# Substitution analysis of a minibinder against an EthD domain-containing protein

The target was an EthD domain-containing protein from Lactobacillaceae.

Target sequence: MQVLLVPSIRLAKRVVGPTEDPAANQALFQRYAGRLQAQLGIGFQVHIDQSEGYDLLNATDYDTESCWVLSEAAFQTLTTDILAHHRIISLPDQAVVLKDTQLVLSQLKPTATP

Starting binder sequence: QFYSGFSKKEAKRIIKAFLKELRKRVRSLNANIFKRILRKFGLTIREIENLVDIALADEPYEDAEEVKALIEIYKDELNQ

This is the structural model for those sequences.
Amino acid sequence: MQVLLVPSIRLAKRVVGPTEDPAANQALFQRYAGRLQAQLGIGFQVHIDQSEGYDLLNATDYDTESCWVLSEAAFQTLTTDILAHHRIISLPDQAVVLKDTQLVLSQLKPTATP
Amino acid sequence: QFYSGFSKKEAKRIIKAFLKELRKRVRSLNANIFKRILRKFGLTIREIENLVDIALADEPYEDAEEVKALIEIYKDELNQ
Repeated sequence: MQVLLVPSIRLAKRVVGPTEDPAANQALFQRYAGRLQAQLGIGFQVHIDQSEGYDLLNATDYDTESCWVLSEAAFQTLTTDILAHHRIISLPDQAVVLKDTQLVLSQLKPTATP
Repeated sequence: QFYSGFSKKEAKRIIKAFLKELRKRVRSLNANIFKRILRKFGLTIREIENLVDIALADEPYEDAEEVKALIEIYKDELNQ
């Protein structure tokens, strides 16, 4: 199962993420990804989206074996169409900052279904 | 700015202890809890911002980056 972390979504001249600084968002999610990958184990592959949300927003093929993880700020920018076609986990912004992976683990690991 | 009384080591130590208290409350954390814990440490918003600046002056420090991010997340409520 692919777990895709989205540090920022680009909206025109700004980004939306846990902060307004895309470099800070990238660093926060890199640390989050490292912890999450260690806790999920070999059944999961954690990746960080480098497209500033472009791949999520413009996907033509909806991969049911992928899960997207966003901060709440970025989640709120998504249309209902995007939400209907992707498996998305929204994190409170401070949970990203403080590396609280239990919010993802509780949805993916204890009830893991192929 | 008048925070020349803190060394970089002191700033990092205070930030680490402060962040440890925030992590205990991550799921309920909000601006009010952030301010309450800040007061427990005897710090104003300006003082914690200056400690973050001191800790980040020469090199990255993950804990200071996390506090900086939380200040940004709560900035509208912290400026009241």

All structures and binding effects were computed rather than measured.

## 1. V26->W and L70->I

Binder V26 (helix 1) lay against target Q94, A95, L98 and D100, with a backbone hydrogen bond to Q94. Binder L70 (helix 4) touched target Q94, V97 and L98. V26->W with L70->I was predicted to make the binder far looser than the starting sequence, which remained the working design. No reliable complex emerged. Tryptophan's bulk or isoleucine's branching may have spoiled the fit around target L98.

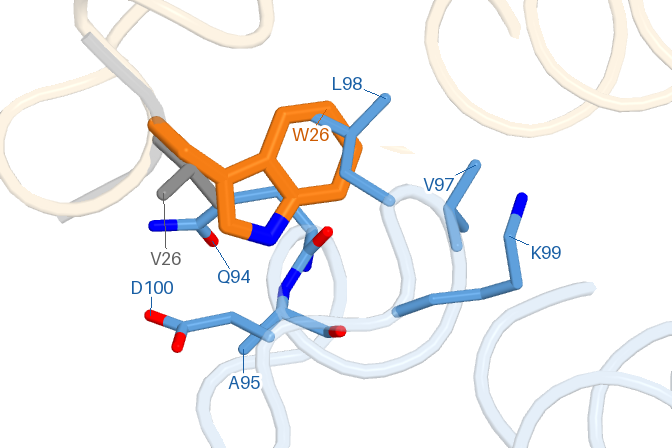
V26->W is overlaid on the earlier pose, with the old side chain gray, the new one orange, and target residues including Q94, L98 and D100 blue. Each close-up shows one of several predicted models, with close polar atoms joined by dashes; a bond that most other predictions lack is treated as absent in the text.

## 2. R23->T and E72->N

Binder R23 (helix 1) touched target L98 near the like-charged K99. Binder E72 (helix 4) contacted target T19 and hydrogen-bonded to the E20 backbone, despite their shared charge. The computed outcome for target engagement was a large loss. The binding mode became uncertain, perhaps because threonine and asparagine are shorter and less favorable in helices.

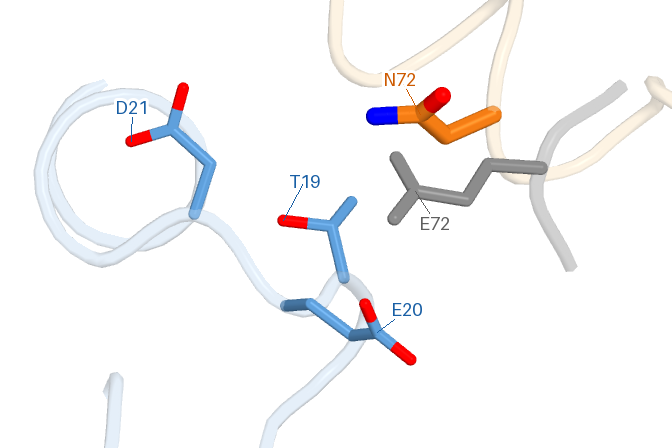
E72->N is shown beside target T19, E20 and D21.

## 3. E72->Y and I73->H

These substitutions replaced helix 4 neighbors: E72, which met target T19 and E20, and I73, which rested on target D93. Against the working design, the pair lost heavily on predicted binding. The binder could not be placed reliably, possibly because two rings fitted poorly where aliphatic chains had lain.

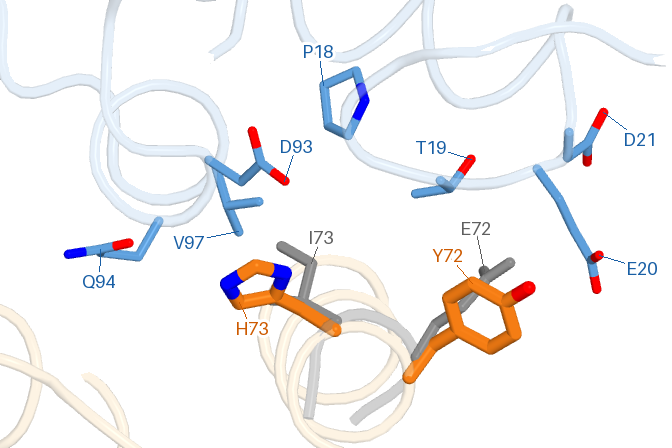
E72->Y and I73->H appear with target residues including T19, E20 and D93.

## 4. V26->P and Y74->H

Binder V26 made a backbone hydrogen bond to target Q94, which binder Y74 (helix 4) only grazed. The substitutions were expected to make the binder far looser. No dependable pose was found. Proline lacks an amide hydrogen and may have distorted helix 1, although its effect was not isolated.

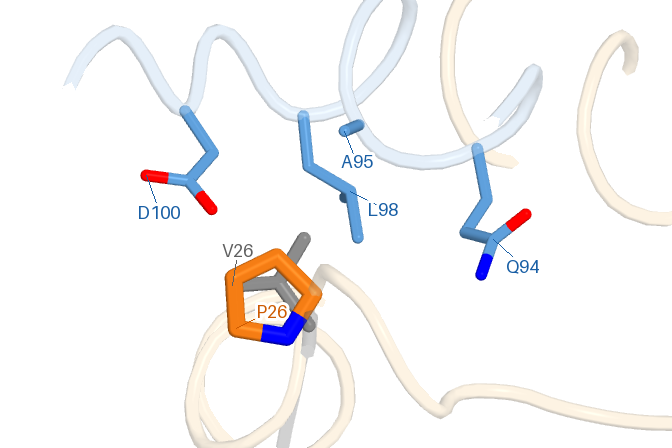
V26->P is shown with target Q94, A95, L98 and D100.

## 5. E66->Q and E72->P

Binder E66 (helix 4) touched target V97 and formed a salt bridge with target K99, while binder E72 met the target loop at T19 and E20. The modelled outcome for engagement was a loss. Binder Q66 contacted target V97 and L98 and hydrogen-bonded to the V97 backbone, but the salt bridge was gone. Binder P72 made no lasting contact, and binder R23 lost its contacts with target L98 and K99. The new hydrogen bond probably could not replace both the ion pair and the loop contact.

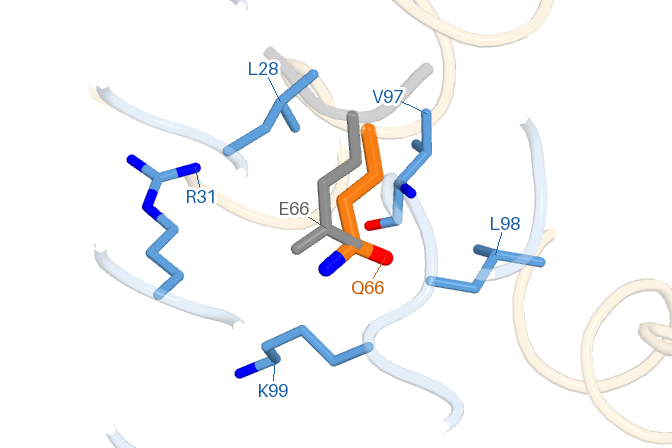
E66->Q appears with target residues including V97, L98 and K99.

## 6. L29->F and E72->R

Binder L29, in the loop after helix 1, leaned on target Q94, and binder E72 adjoined target T19 and E20. The pair was predicted to lose to the working design by a wide margin. Although arginine could in principle complement target E20, no credible complex formed, and the cause remained unresolved.

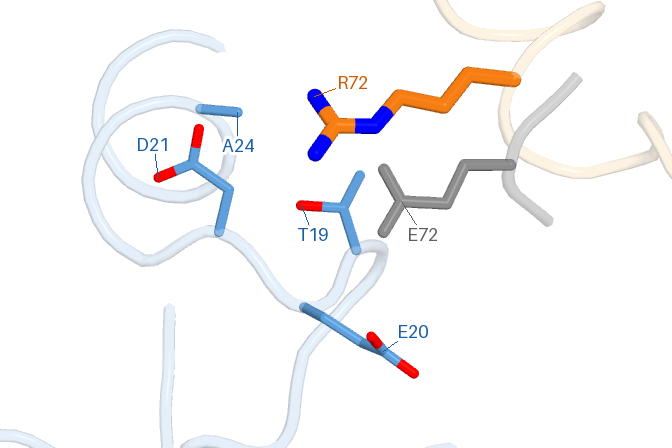
E72->R is shown near target T19, E20, D21 and A24.

## 7. L29->N and L70->S

Both binder leucines touched target Q94, and L70 also covered target V97 and L98. Replacing them with asparagine and serine made the binder far looser in the prediction. Its position was poorly defined, plausibly because small polar groups could not bury the target's hydrophobic side chains.

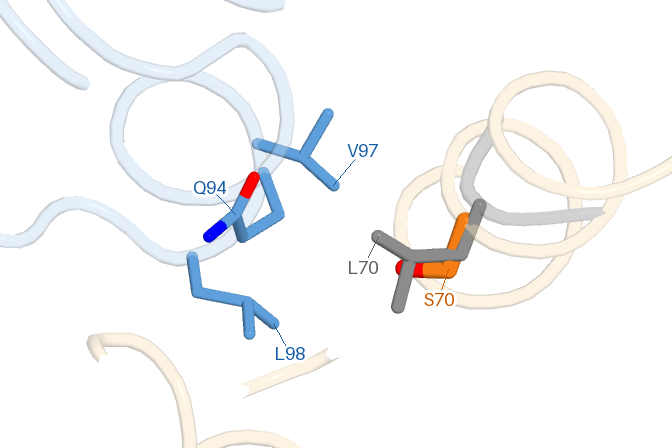
L70->S is superimposed on the earlier pose beside target Q94, V97 and L98.

## 8. F2->S and Y3->F

F2 and Y3, in the binder's N-terminal loop, had no persistent target contact. The predicted outcome for engagement was essentially no change, and neither substitution was kept. The new residues also stayed off the target, suggesting that this terminus contributed little.

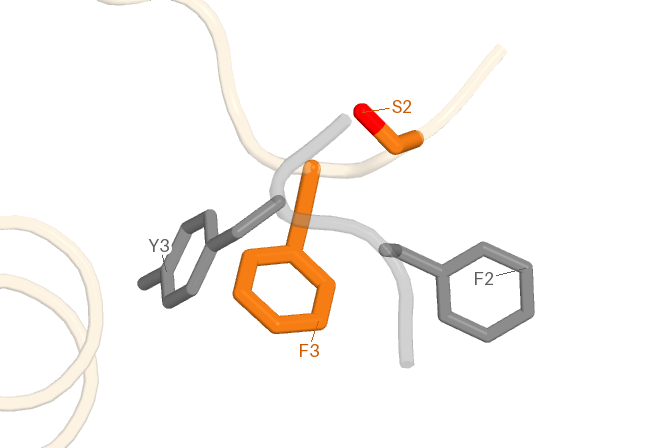
F2->S and Y3->F are shown with no target residue close enough to draw.

## 9. E65->F and L70->F

In helix 4, binder E65 formed a salt bridge with target R31, and binder L70 sat against target Q94, V97 and L98. Against the working design, the two phenylalanines lost heavily on computed binding. No trustworthy pose remained. Removal of the charge, crowding at position 70, or both may have been responsible.

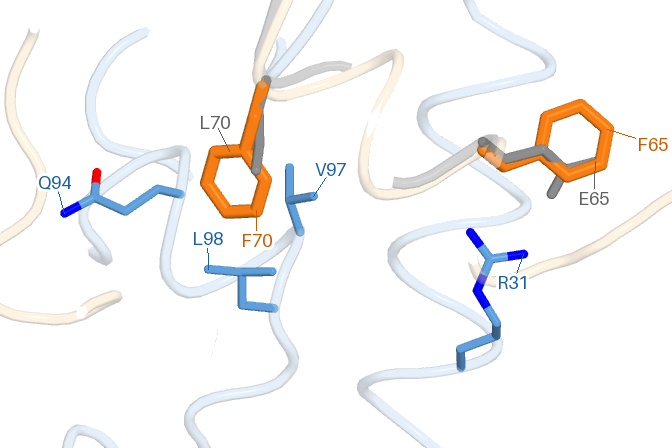
L70->F and E65->F are overlaid on the earlier pose with target R31, Q94, V97 and L98.

## 10. E62->K and L70->R

Binder E62 (helix 4) paired with target R31 and K99, while binder L70 met target Q94, V97 and L98. The substitutions were predicted to loosen binding greatly. The complex was too uncertain to assign contacts. Lysine probably repelled the basic target residues, and arginine would have brought charge onto a largely nonpolar patch.

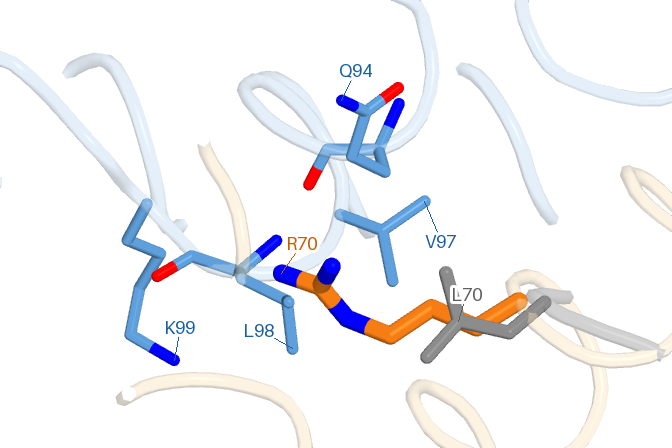
L70->R is laid onto the earlier pose near target Q94, V97, L98 and K99.

## 11. F6->Y and L19->V

Binder F6, in the N-terminal loop, made no stable target contact, whereas binder L19 (helix 1) rested on target L98. The computed outcome for engagement was an improvement, and this variant became the working design. Y6 stayed off the target and V19 only brushed target L98, which binder E66 now contacted. The smaller valine may have let helix 4 settle against the target, but neither substitution was tested alone.

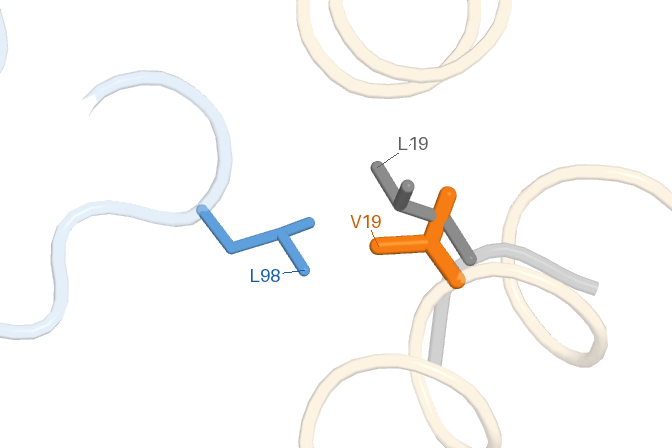
L19->V is shown with target L98.

## 12. V26->L and A69->R

Binder V26 contacted target Q94, L98 and D100, and binder A69 (helix 4) lay on target V97. The pair fell far behind the new working design on predicted binding. No convincing arrangement was obtained, perhaps because one or both sites lacked room for a longer side chain.

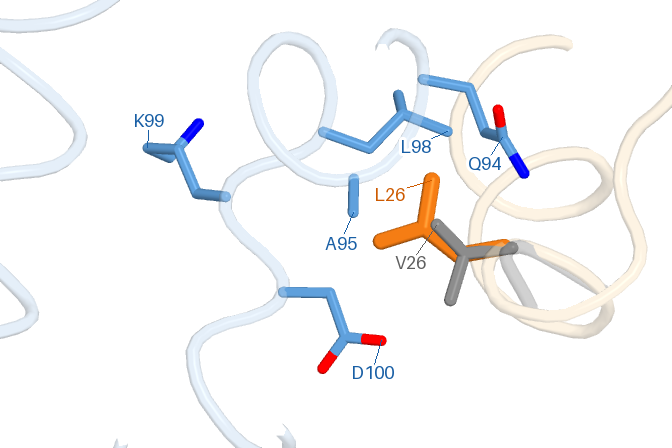
V26->L is overlaid on the earlier pose among target residues including Q94, L98 and D100.

## 13. R23->L and E66->Y

Binder R23 touched target L98 near K99, while binder E66 lay across target V97 and L98 and paired with K99. The substitutions were expected to give a far looser binder. The pose became unreliable. Any relief of repulsion at position 23 may have been outweighed by losing the salt bridge at position 66.

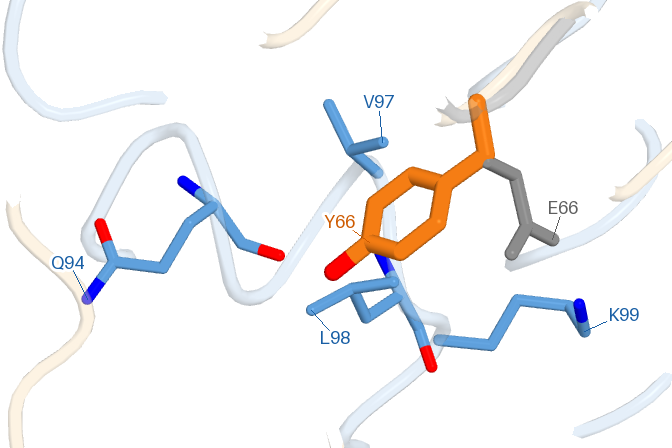
E66->Y is superimposed on the earlier pose with target Q94, V97, L98 and K99.

## 14. E62->Q and E66->F

Both binder glutamates formed salt bridges with target K99. E62 also touched target R31, and E66 touched target V97 and L98. The modelled outcome for engagement was a large loss. No well-defined complex remained, plausibly because target K99 had lost both acidic partners.

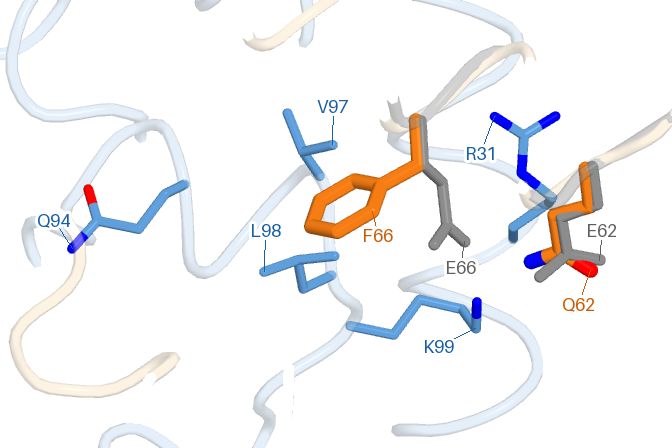
E66->F and E62->Q are laid onto the earlier pose near target residues including R31, V97 and K99.

## 15. A69->V and L70->W

Binder A69 and L70 shared target V97, with L70 also reaching target Q94 and L98. Against the working design, this pair lost heavily on predicted binding. New contacts could not be established. Enlarging two adjacent side chains may have pushed helix 4 off the target.

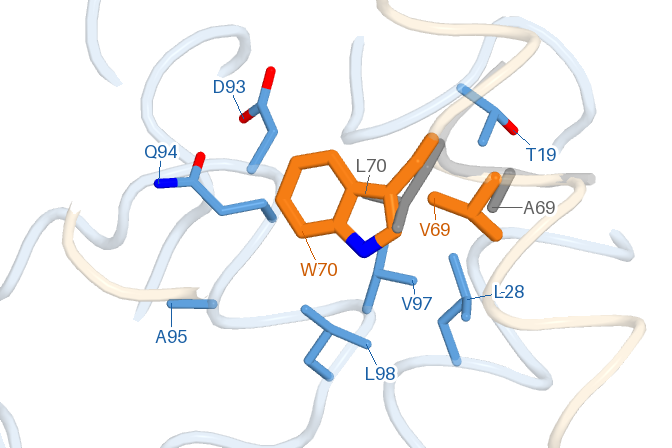
L70->W and A69->V are overlaid on the earlier pose with target residues including Q94, V97 and L98.

## 16. A57->K and K75->S

Binder A57 (helix 3) had no regular target contact, while binder K75 (helix 4) formed a salt bridge with target E20. The substitutions were predicted to make the binder looser. Neither new residue engaged the target consistently. The missing salt bridge was the likelier cause, though an effect of A57->K could not be excluded.

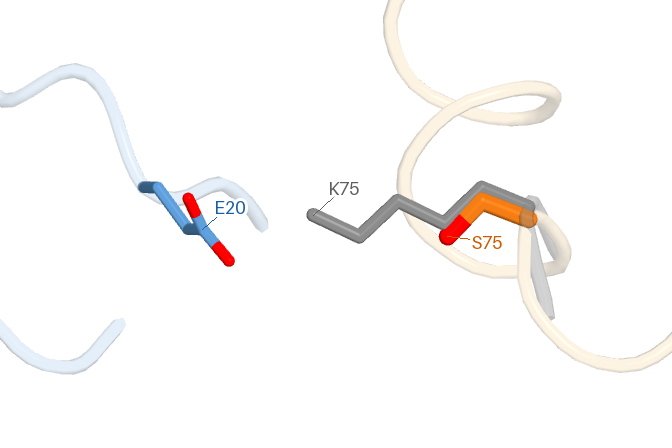
K75->S is shown with target E20.

## 17. L29->F and A69->P

Binder L29 leaned on target Q94 and, in this working design, made a backbone hydrogen bond to it. Binder A69 touched target V97. The computed outcome for engagement was a large loss. As in the earlier variant containing L29->F, no reliable pose emerged. The ring may have fitted poorly, or proline may have disrupted helix 4.

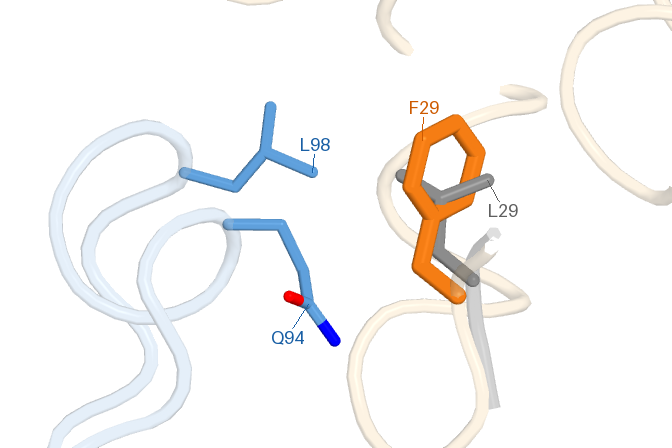
L29->F is superimposed on the earlier pose beside target Q94 and L98.

## 18. E59->D and V67->A

Neither binder E59, in the loop before helix 4, nor V67, within that helix, made sustained target contact. Against the working design, the pair won on predicted binding and was carried forward. The new residues also stayed off the target. Binder E72 regained its hydrogen bond to the target E20 backbone, and binder R23 stopped touching target L98. A small helix adjustment was possible, but direct contacts did not explain the gain.

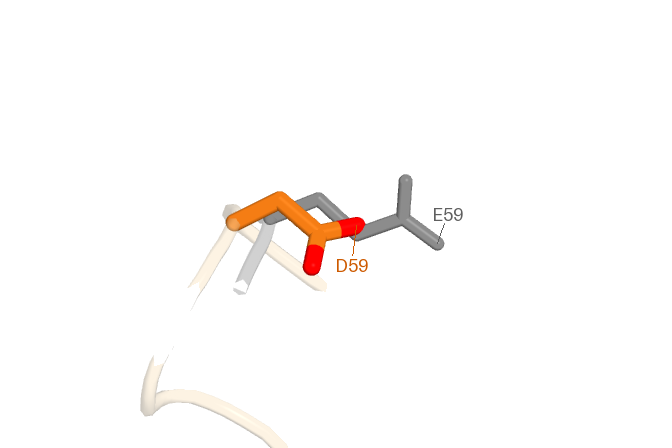
E59->D is shown with no target residue within drawing range.

## 19. I15->L and R46->E

Binder I15 (helix 1) and R46 (helix 3) lacked persistent target contacts. The substitutions were predicted to leave the binder about as tight as the working design and were not retained. Neither new residue engaged the target. Binder L29 lost its backbone hydrogen bond to target Q94, and binder E66 lost contact with target L98, suggesting that these two interactions were dispensable.

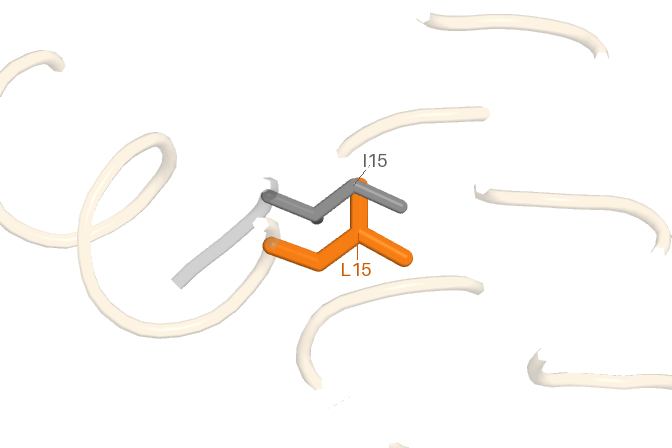
I15->L is shown without target residues, none being near enough to draw.

## Final design and interface preferences

Variant 18 was the best design, carrying F6->Y, L19->V, E59->D and V67->A. Its predicted binding was far better than that of the starting binder, and its interface was modelled with confidence.

Final binder sequence: QFYSGYSKKEAKRIIKAFVKELRKRVRSLNANIFKRILRKFGLTIREIENLVDIALADDPYEDAEEAKALIEIYKDELNQ

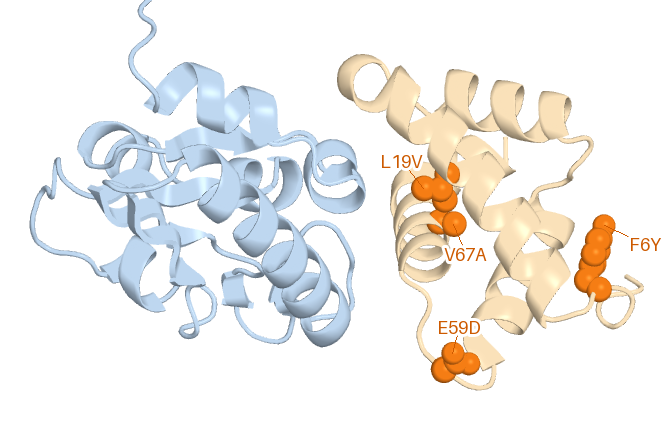
The final complex is shown with the target pale blue, the binder pale orange and side chains that differ from the start as orange spheres.

The predictions favored compact aliphatic packing around target Q94, V97 and L98, supplied by binder V26, L29, A69 and L70, with binder I73 resting on target D93. Around this core they favored complementary charges: binder glutamates at 62, 65 and 66 facing target R31 and K99, binder K75 facing target E20, and binder R27, which was never varied, facing target D100. Glutamate also remained at binder position 72, where it bonded to the target E20 backbone despite the like charge.

The predictions disfavored variants that enlarged or reshaped the core residues, made them polar, removed salt bridges or put proline in the contacting helices. Both gains preserved the core and its charged rim, and came from modest substitutions at the edge of the interface or outside it. Because all substitutions were paired, these preferences remained inferences at the level of single positions.